# Editing a minibinder against a HepT-like protein

The target is a HepT-like domain-containing protein from Chloroflexota.

Target sequence: MSSSEHLRATVAPGSLAHRIRIDVTDLDRVVQRASSSWHGAQGASPDALVYVESVALNLHGFYSGVERLLELIARHIDRAVPGGDAWHQELLSQMTREVPGVRPAVLSADRAVSLNDLRRFRHIVRHLYTVHLDPERMRPLLSALPALWDEVRADLLAFAEFLEDLAERQSSSDR

Starting binder sequence: SFTRKDWALMFISIAIIIFENNPNQTEKIQRDIRRLKELKREVEEGGDADKIMKELFDILEEYVQ

Here is the predicted structure of the unmutated complex.
């Protein structure tokens, strides 16, 4: 409560843009490490448990990092953060809508759907995996994360540009 | 770019692997495996990825809760 209001009070659009660019760089590394980890596991008859755990970790870390950025936008730009049991779905939906006079849509509807499907699938995979997985079958499946990230990354960086333009206009208007 | 069809194909392929390796191969699991393989073919043949994805999650979520 206090911490949330303090954070909300101190974050300006230019500061949020900077945070987005930093976190995007960190997510680039998460995706790269996931790809490297998968390649390292290809050298022998790999333990299928290692591959399932790698998929789960990558999906979790990736989604959590993106969700954190969207939550910051909702908190500091929209001043409205979804609550309740479906808050993560509501957050994605909120980011697909323009807030008139405040901000454009952050994500396209297609990216929001893909992120929500990934969230749902991540939960299911973590719940159901108890089996050995063929490494040859898993390789194409692990390529999906970099492709989704490329698209989401572009959306986030376009929004960071919007925030930078907004900060510049506000600075010019005030002076 | 990674389309809805690419996502559907990936998720269906993983689901088939998980279900085929379930140690308890009930009649329901066998029917669901067959349906998942049909959905995979429908995606490959250009079917409606949104409809197919919905059916995939309907199948999977019966086994989680």
């Amino acid at each position: 409560m206090s911490s949330s209001e303090h954070l909300r009070a101190t974050v300006a659009p230019g500061s949020l843009a900077h945070r987005i660019r930093i976190d995007v760089t960190d997510l680039d590394r998460v995706v790269q490490r996931a790809s490297s980890s998968w390649h390292g596991a290809q050298g022998a008859s790999p333990d299928a448990l290692v591959y399932v755990e790698s998929v789960a970790l990558n999906l979790h870390g990736f989604y959590s990092g993106v969700e954190r950025l969207l939550e910051l936008i909702a908190r500091h730009i929209d001043r409205a953060v979804p609550g309740g049991d479906a808050w993560h779905q509501e957050l994605l939906s909120q980011m697909t809508r323009e807030v008139p006079g405040v901000r454009p849509a952050v994500l396209s509807a297609d990216r929001a759907v893909s992120l929500n499907d990934l969230r749902r699938f991540r939960h299911i995979v973590r719940h159901l995996y108890t089996v050995h997985l063929d490494p040859e079958r898993m390789r194409p499946l692990l390529s999906a994360l970099p492709a989704l990230w490329d698209e989401v990354r572009a959306d986030l960086l376009a929004f960071a540009e919007f925030l930078e333009d907004l900060a510049e206009r506000q600075s010019s208007s005030d002076r | 770019s990674f389309t809805r069809k690419d996502w559907a194909l990936m998720f269906i392929s993983i689901a088939i692997i998980i279900f085929e390796n379930n140690p308890n191969q009930t009649e329901k699991i066998q029917r669901d495996i067959r349906r998942l393989k049909e959905l995979k073919r429908e995606v490959e043949e250009g079917g409606d990825a949104d409809k197919i994805m919905k059916e995939l999650f309907d199948i999977l979520e019966e086994y989680v809760q």

All structures and binding outcomes here are computed, not measured.

## Step 1: Ala4 and Leu11

Q: What happens when the binder has alanine in place of Arg4 and leucine in place of Phe11?

A: Predicted binding is essentially unchanged. Both positions lie in the binder's first helix. Alanine gives up Arg4's packing against target Val113 and its salt bridge to Asp117, while leucine keeps Phe11's contacts with target Asp117 and Phe121. Binder Trp7 gains a hydrogen bond to Asp117, which may compensate. Neither edit is kept.

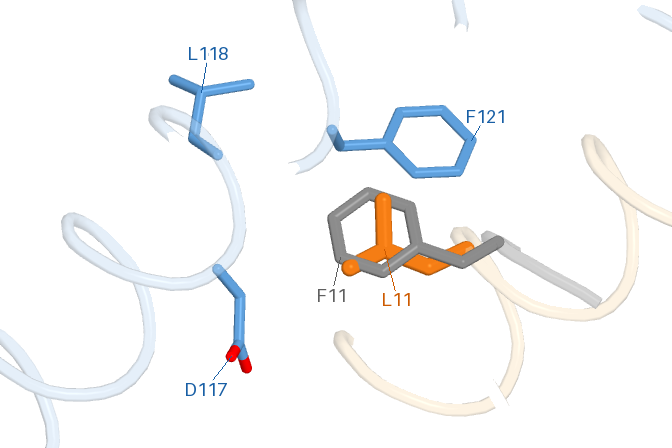
Leucine (orange) in place of Phe11 (gray), with target Asp117, Leu118 and Phe121 (blue). Each close-up shows one of several predicted models, with close polar atoms joined by dashes; the text counts only contacts that most of the models share.

## Step 2: Met11

Q: How does methionine in place of Phe11 fare?

A: It ranks about the same. Methionine still lies against target Asp117 and Phe121, suggesting that a long, flexible hydrophobic chain can substitute for the ring. The starting design stays.

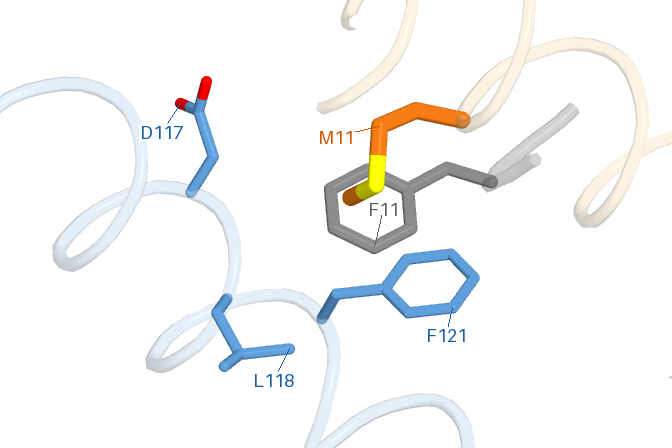
Methionine in place of Phe11, with target Asp117, Leu118 and Phe121.

## Step 3: Leu15

Q: What does leucine in place of Ala15 do?

A: Predicted binding is greatly improved. Alanine, in the first helix, has no lasting contact with the target, whereas leucine reaches target Phe121 and Ile124. Covering these hydrophobic side chains probably outweighs the loss of binder Glu20's salt bridge to target Arg137. This becomes the best design so far.

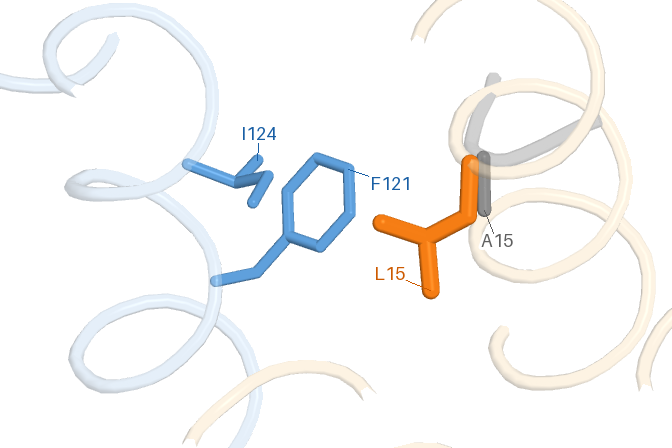
Leucine in place of Ala15, with target Phe121 and Ile124.

## Step 4: Asn63

Q: What follows from asparagine in place of Tyr63?

A: The variant is predicted to bind much more weakly. Tyrosine, in the binder's third helix, only grazes target His127, and asparagine only grazes target Leu128. Such faint contacts do not explain the drop. Tyr63 stays.

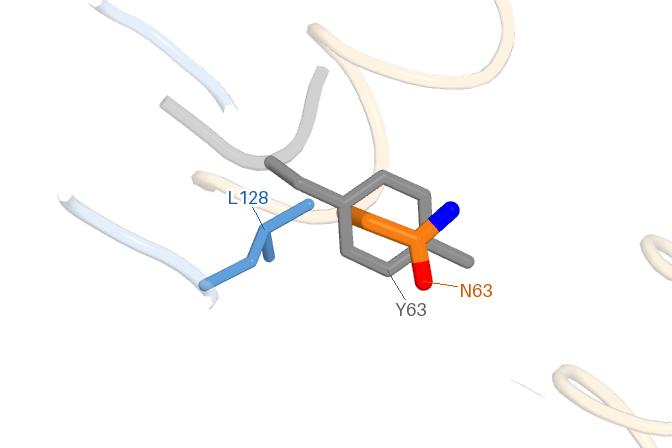
Asparagine in place of Tyr63, with target Leu128.

## Step 5: Thr4

Q: What is the effect of threonine in place of Arg4?

A: Predicted binding is sharply reduced. Short, uncharged threonine loses both the packing against target Val113 and the salt bridge to Asp117. That may contribute, but alanine loses them too in step 1, in a different background, without a net penalty. Arg4 is retained.

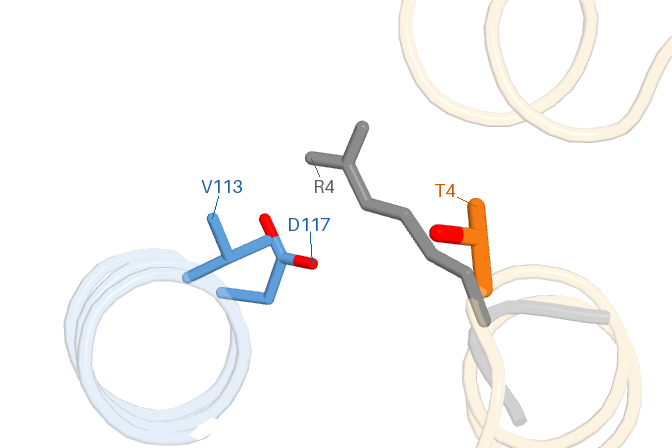
Threonine in place of Arg4, with target Val113 and Asp117.

## Step 6: Lys4 and Leu22

Q: How does the binder rank with lysine in place of Arg4 and leucine in place of Asn22?

A: It ranks far lower. Lysine keeps the positive charge but pairs with target Asp110, leaving Val113 and Asp117. At loop position 22, previously without a steady contact, leucine merely brushes target Leu128. Binder Phe57 also loses target Phe121. The blame cannot be divided, and both edits are dropped.

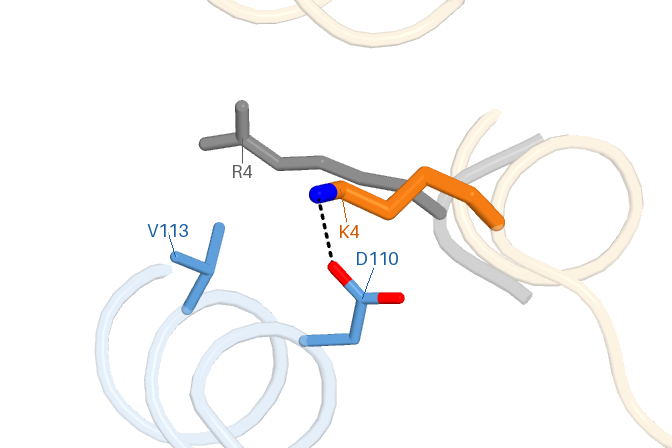
Lysine in place of Arg4, with target Asp110 and Val113 and the old binder laid onto the new pose.

## Step 7: Ile11

Q: What happens with isoleucine in place of Phe11?

A: Predicted binding falls steeply. Isoleucine still meets target Asp117 and Phe121, but binder Phe57 loses its contact with Phe121. Unlike leucine and methionine, isoleucine branches next to the backbone, which may suit this helical site poorly. Phe11 stays.

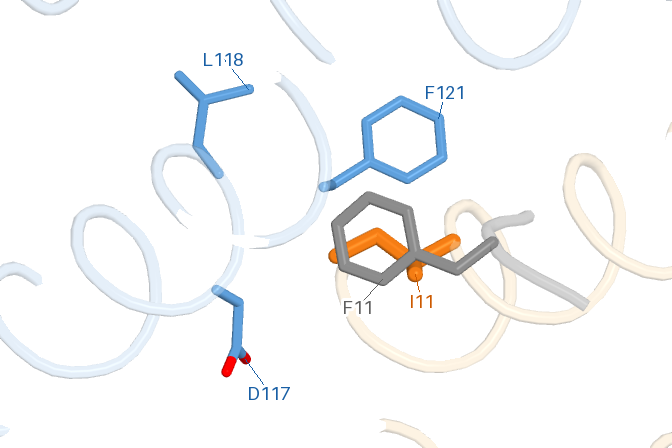
Isoleucine in place of Phe11, with target Asp117, Leu118 and Phe121.

## Step 8: Pro61 and Leu64

Q: What comes of proline in place of Glu61 and leucine in place of Val64?

A: The pair ranks much lower, and the binder can no longer be placed reliably on the target. Beforehand, Glu61 forms a salt bridge with target Arg120, and Val64 rests against target His123, Ile124 and His127. Proline removes the charge and may distort the third helix, though neither edit is tested alone. Both are discarded.

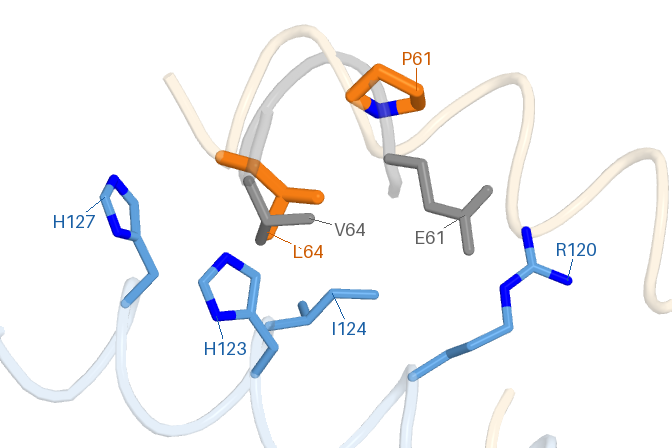
Proline in place of Glu61 and leucine in place of Val64, with target Arg120, His123, Ile124 and His127.

## Step 9: Ile11 and Ile63

Q: What about isoleucine in place of both Phe11 and Tyr63?

A: Much weaker binding is predicted. Ile63 settles against target Leu128, but position 11 keeps only target Phe121, and binder Trp7 loses target Ala144 and Leu148. Given step 7, Ile11 could account for the decline. Neither edit is kept.

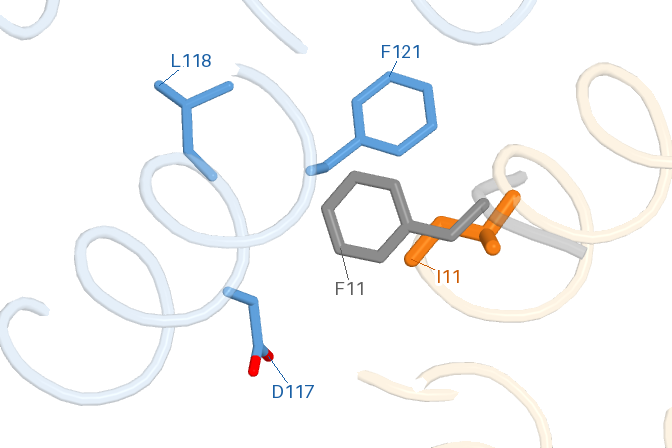
Isoleucine in place of Phe11, with target Asp117, Leu118 and Phe121.

## Step 10: Glu7 and Ala15

Q: How do glutamate in place of Trp7 and alanine in place of Leu15 fare?

A: Predicted binding is reduced. Tryptophan, in the first helix, covers target Ala144 and Leu148. Glutamate instead hydrogen-bonds to target Ser114 and brings its negative charge close to that of Asp117. Alanine barely reaches target Phe121, undoing the packing gained in step 3. Both edits plausibly hurt, and both are dropped.

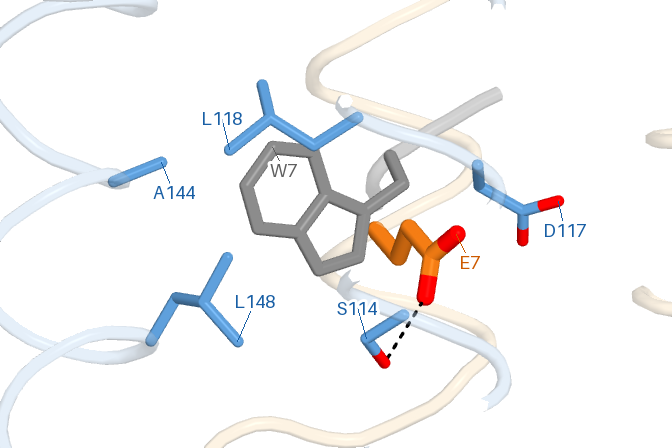
Glutamate in place of Trp7, with target Ser114, Asp117, Leu118, Ala144 and Leu148.

## Step 11: Leu7 and Tyr19

Q: How do leucine in place of Trp7 and tyrosine in place of Phe19 fare?

A: The binder is predicted to bind more tightly. Leucine lies against target Ser114 and Asp117 rather than Ala144 and Leu148, and binder Phe2 picks up Leu148. Further along the first helix, tyrosine packs against target Leu128, which phenylalanine only skims. Closer packing at either site could explain the gain. Both edits join the best design so far.

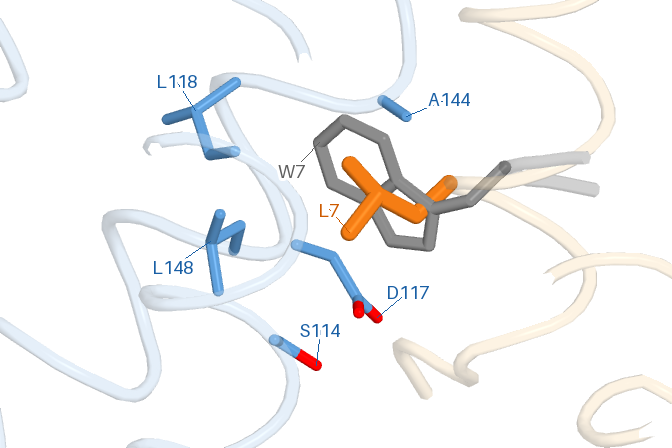
Leucine in place of Trp7, with target Ser114, Asp117, Leu118, Ala144 and Leu148.

## Step 12: Ile63

Q: What does isoleucine in place of Tyr63 do alone?

A: Predicted binding is about the same. Both side chains make only glancing contact with target Leu128. Set beside the asparagine result, this suggests that hydrophobic bulk matters here more than a ring. The edit is not carried forward.

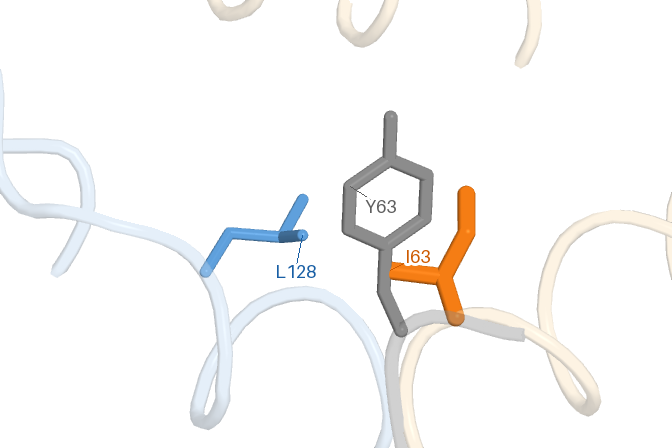
Isoleucine in place of Tyr63, with target Leu128.

## Step 13: Gln7

Q: What is the effect of glutamine in place of Leu7?

A: The variant ranks far lower. Glutamine hydrogen-bonds to target Ser114, including its backbone, but loses leucine's packing against Asp117. Binder Tyr19 also loses target Leu128. The new bonds apparently do not repay the cost of bringing a polar group into this site. Leu7 stays.

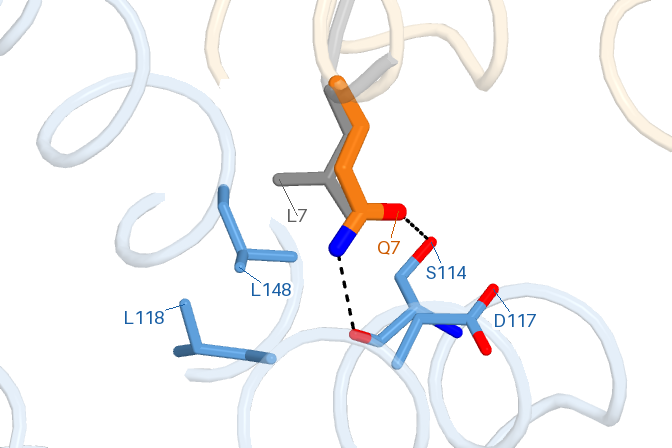
Glutamine in place of Leu7, with target Ser114, Asp117, Leu118 and Leu148.

## Step 14: Ser11

Q: What follows from serine in place of Phe11?

A: Predicted binding is greatly reduced, and the binder's position becomes uncertain. Phenylalanine sits against target Asp117, Leu118 and Phe121, a largely hydrophobic surface that small, polar serine probably cannot cover. Phe11 is retained.

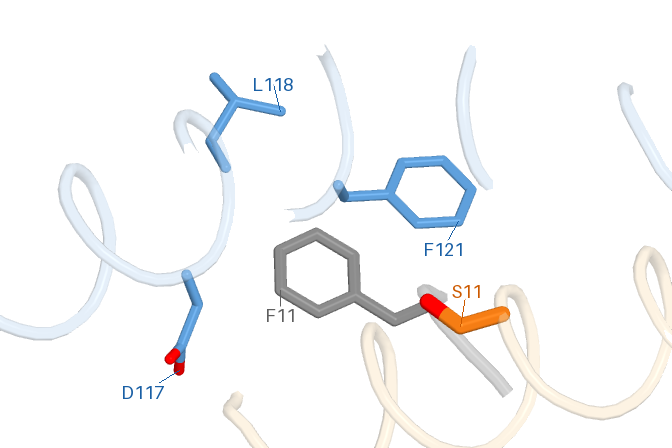
Serine in place of Phe11, with target Asp117, Leu118 and Phe121.

## Step 15: Leu4 and Tyr60

Q: What happens with leucine in place of Arg4 and tyrosine in place of Leu60?

A: The design ranks much lower, with no dependable placement on the target. Leucine cannot form Arg4's salt bridge to target Asp117, and tyrosine may crowd the spot where Leu60, in the third helix, meets target Ile124. Either could be responsible, and neither is kept.

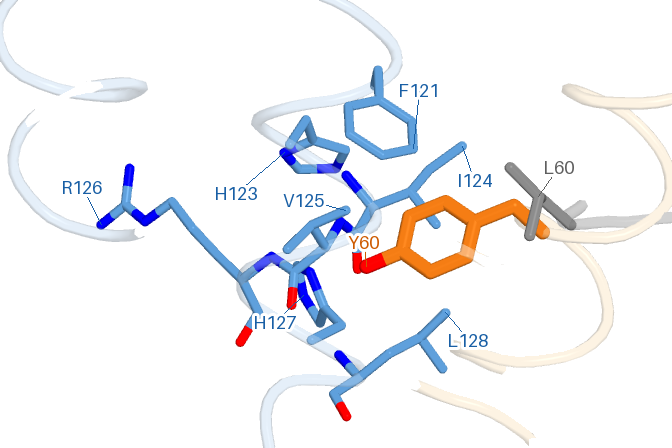
Tyrosine in place of Leu60, with target Phe121, His123 to Leu128 and the variant laid onto the earlier design's pose.

## Step 16: Val7 and Arg63

Q: How does the binder fare with valine in place of Leu7 and arginine in place of Tyr63?

A: It is predicted to bind far more weakly. Shorter than leucine, valine scarcely reaches target Ser114 and Asp117. Arginine, like tyrosine, just brushes target Leu128, and neighbouring binder Val64 loses target Ile124. Looser packing at either end may be the cause. Both edits are dropped.

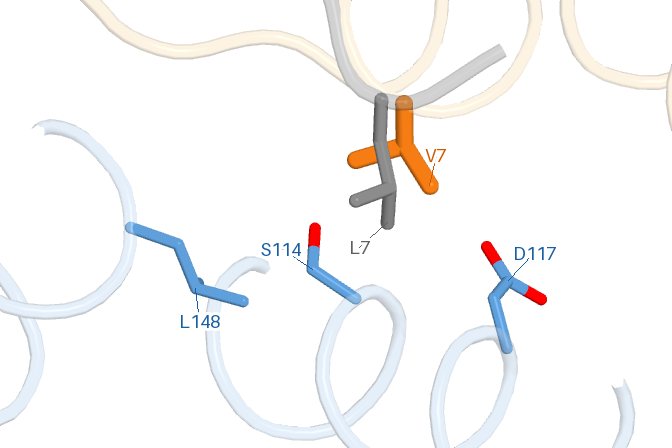
Valine in place of Leu7, with target Ser114, Asp117 and Leu148.

## The final design

The best design overall comes from step 11 and carries Leu7, Leu15 and Tyr19. It ranks far higher than the start, and its interface is predicted with confidence.

Final sequence: SFTRKDLALMFISILIIIYENNPNQTEKIQRDIRRLKELKREVEEGGDADKIMKELFDILEEYVQ

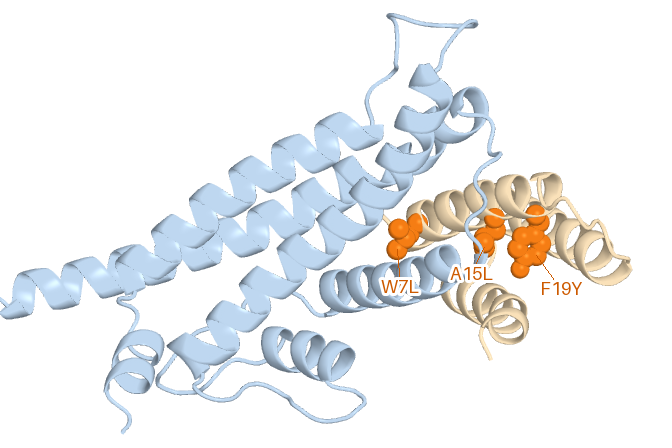
The final complex, with the target pale blue, the binder pale orange and the side chains that differ from the start as orange spheres.

## What this target wants from a binder

The predictions favor hydrophobic cover around target Phe121 and Ile124, supplied by binder Phe11, Ile14, Leu15, Phe57, Leu60 and Val64. Leucine at 15 gives the clearest gain. Position 11 suits phenylalanine or methionine, and probably leucine. Leu7, against target Ser114 and Asp117, and Tyr19, against target Leu128, are favored as a pair.

Binder Phe2, Met10 and Ile17 extend the packing along the target helix bearing Leu141 and Ala144. Binder Arg4 and Glu20, whose bridge is present again in the final design, pair with target Asp117 and Arg137. Arginine is the safest choice at 4, as is tyrosine or isoleucine at 63.

The predictions disfavor threonine at 4, glutamine at 7, isoleucine or serine at 11, and asparagine at 63. Combined edits also suggest avoiding glutamate or valine at 7 and proline at 61.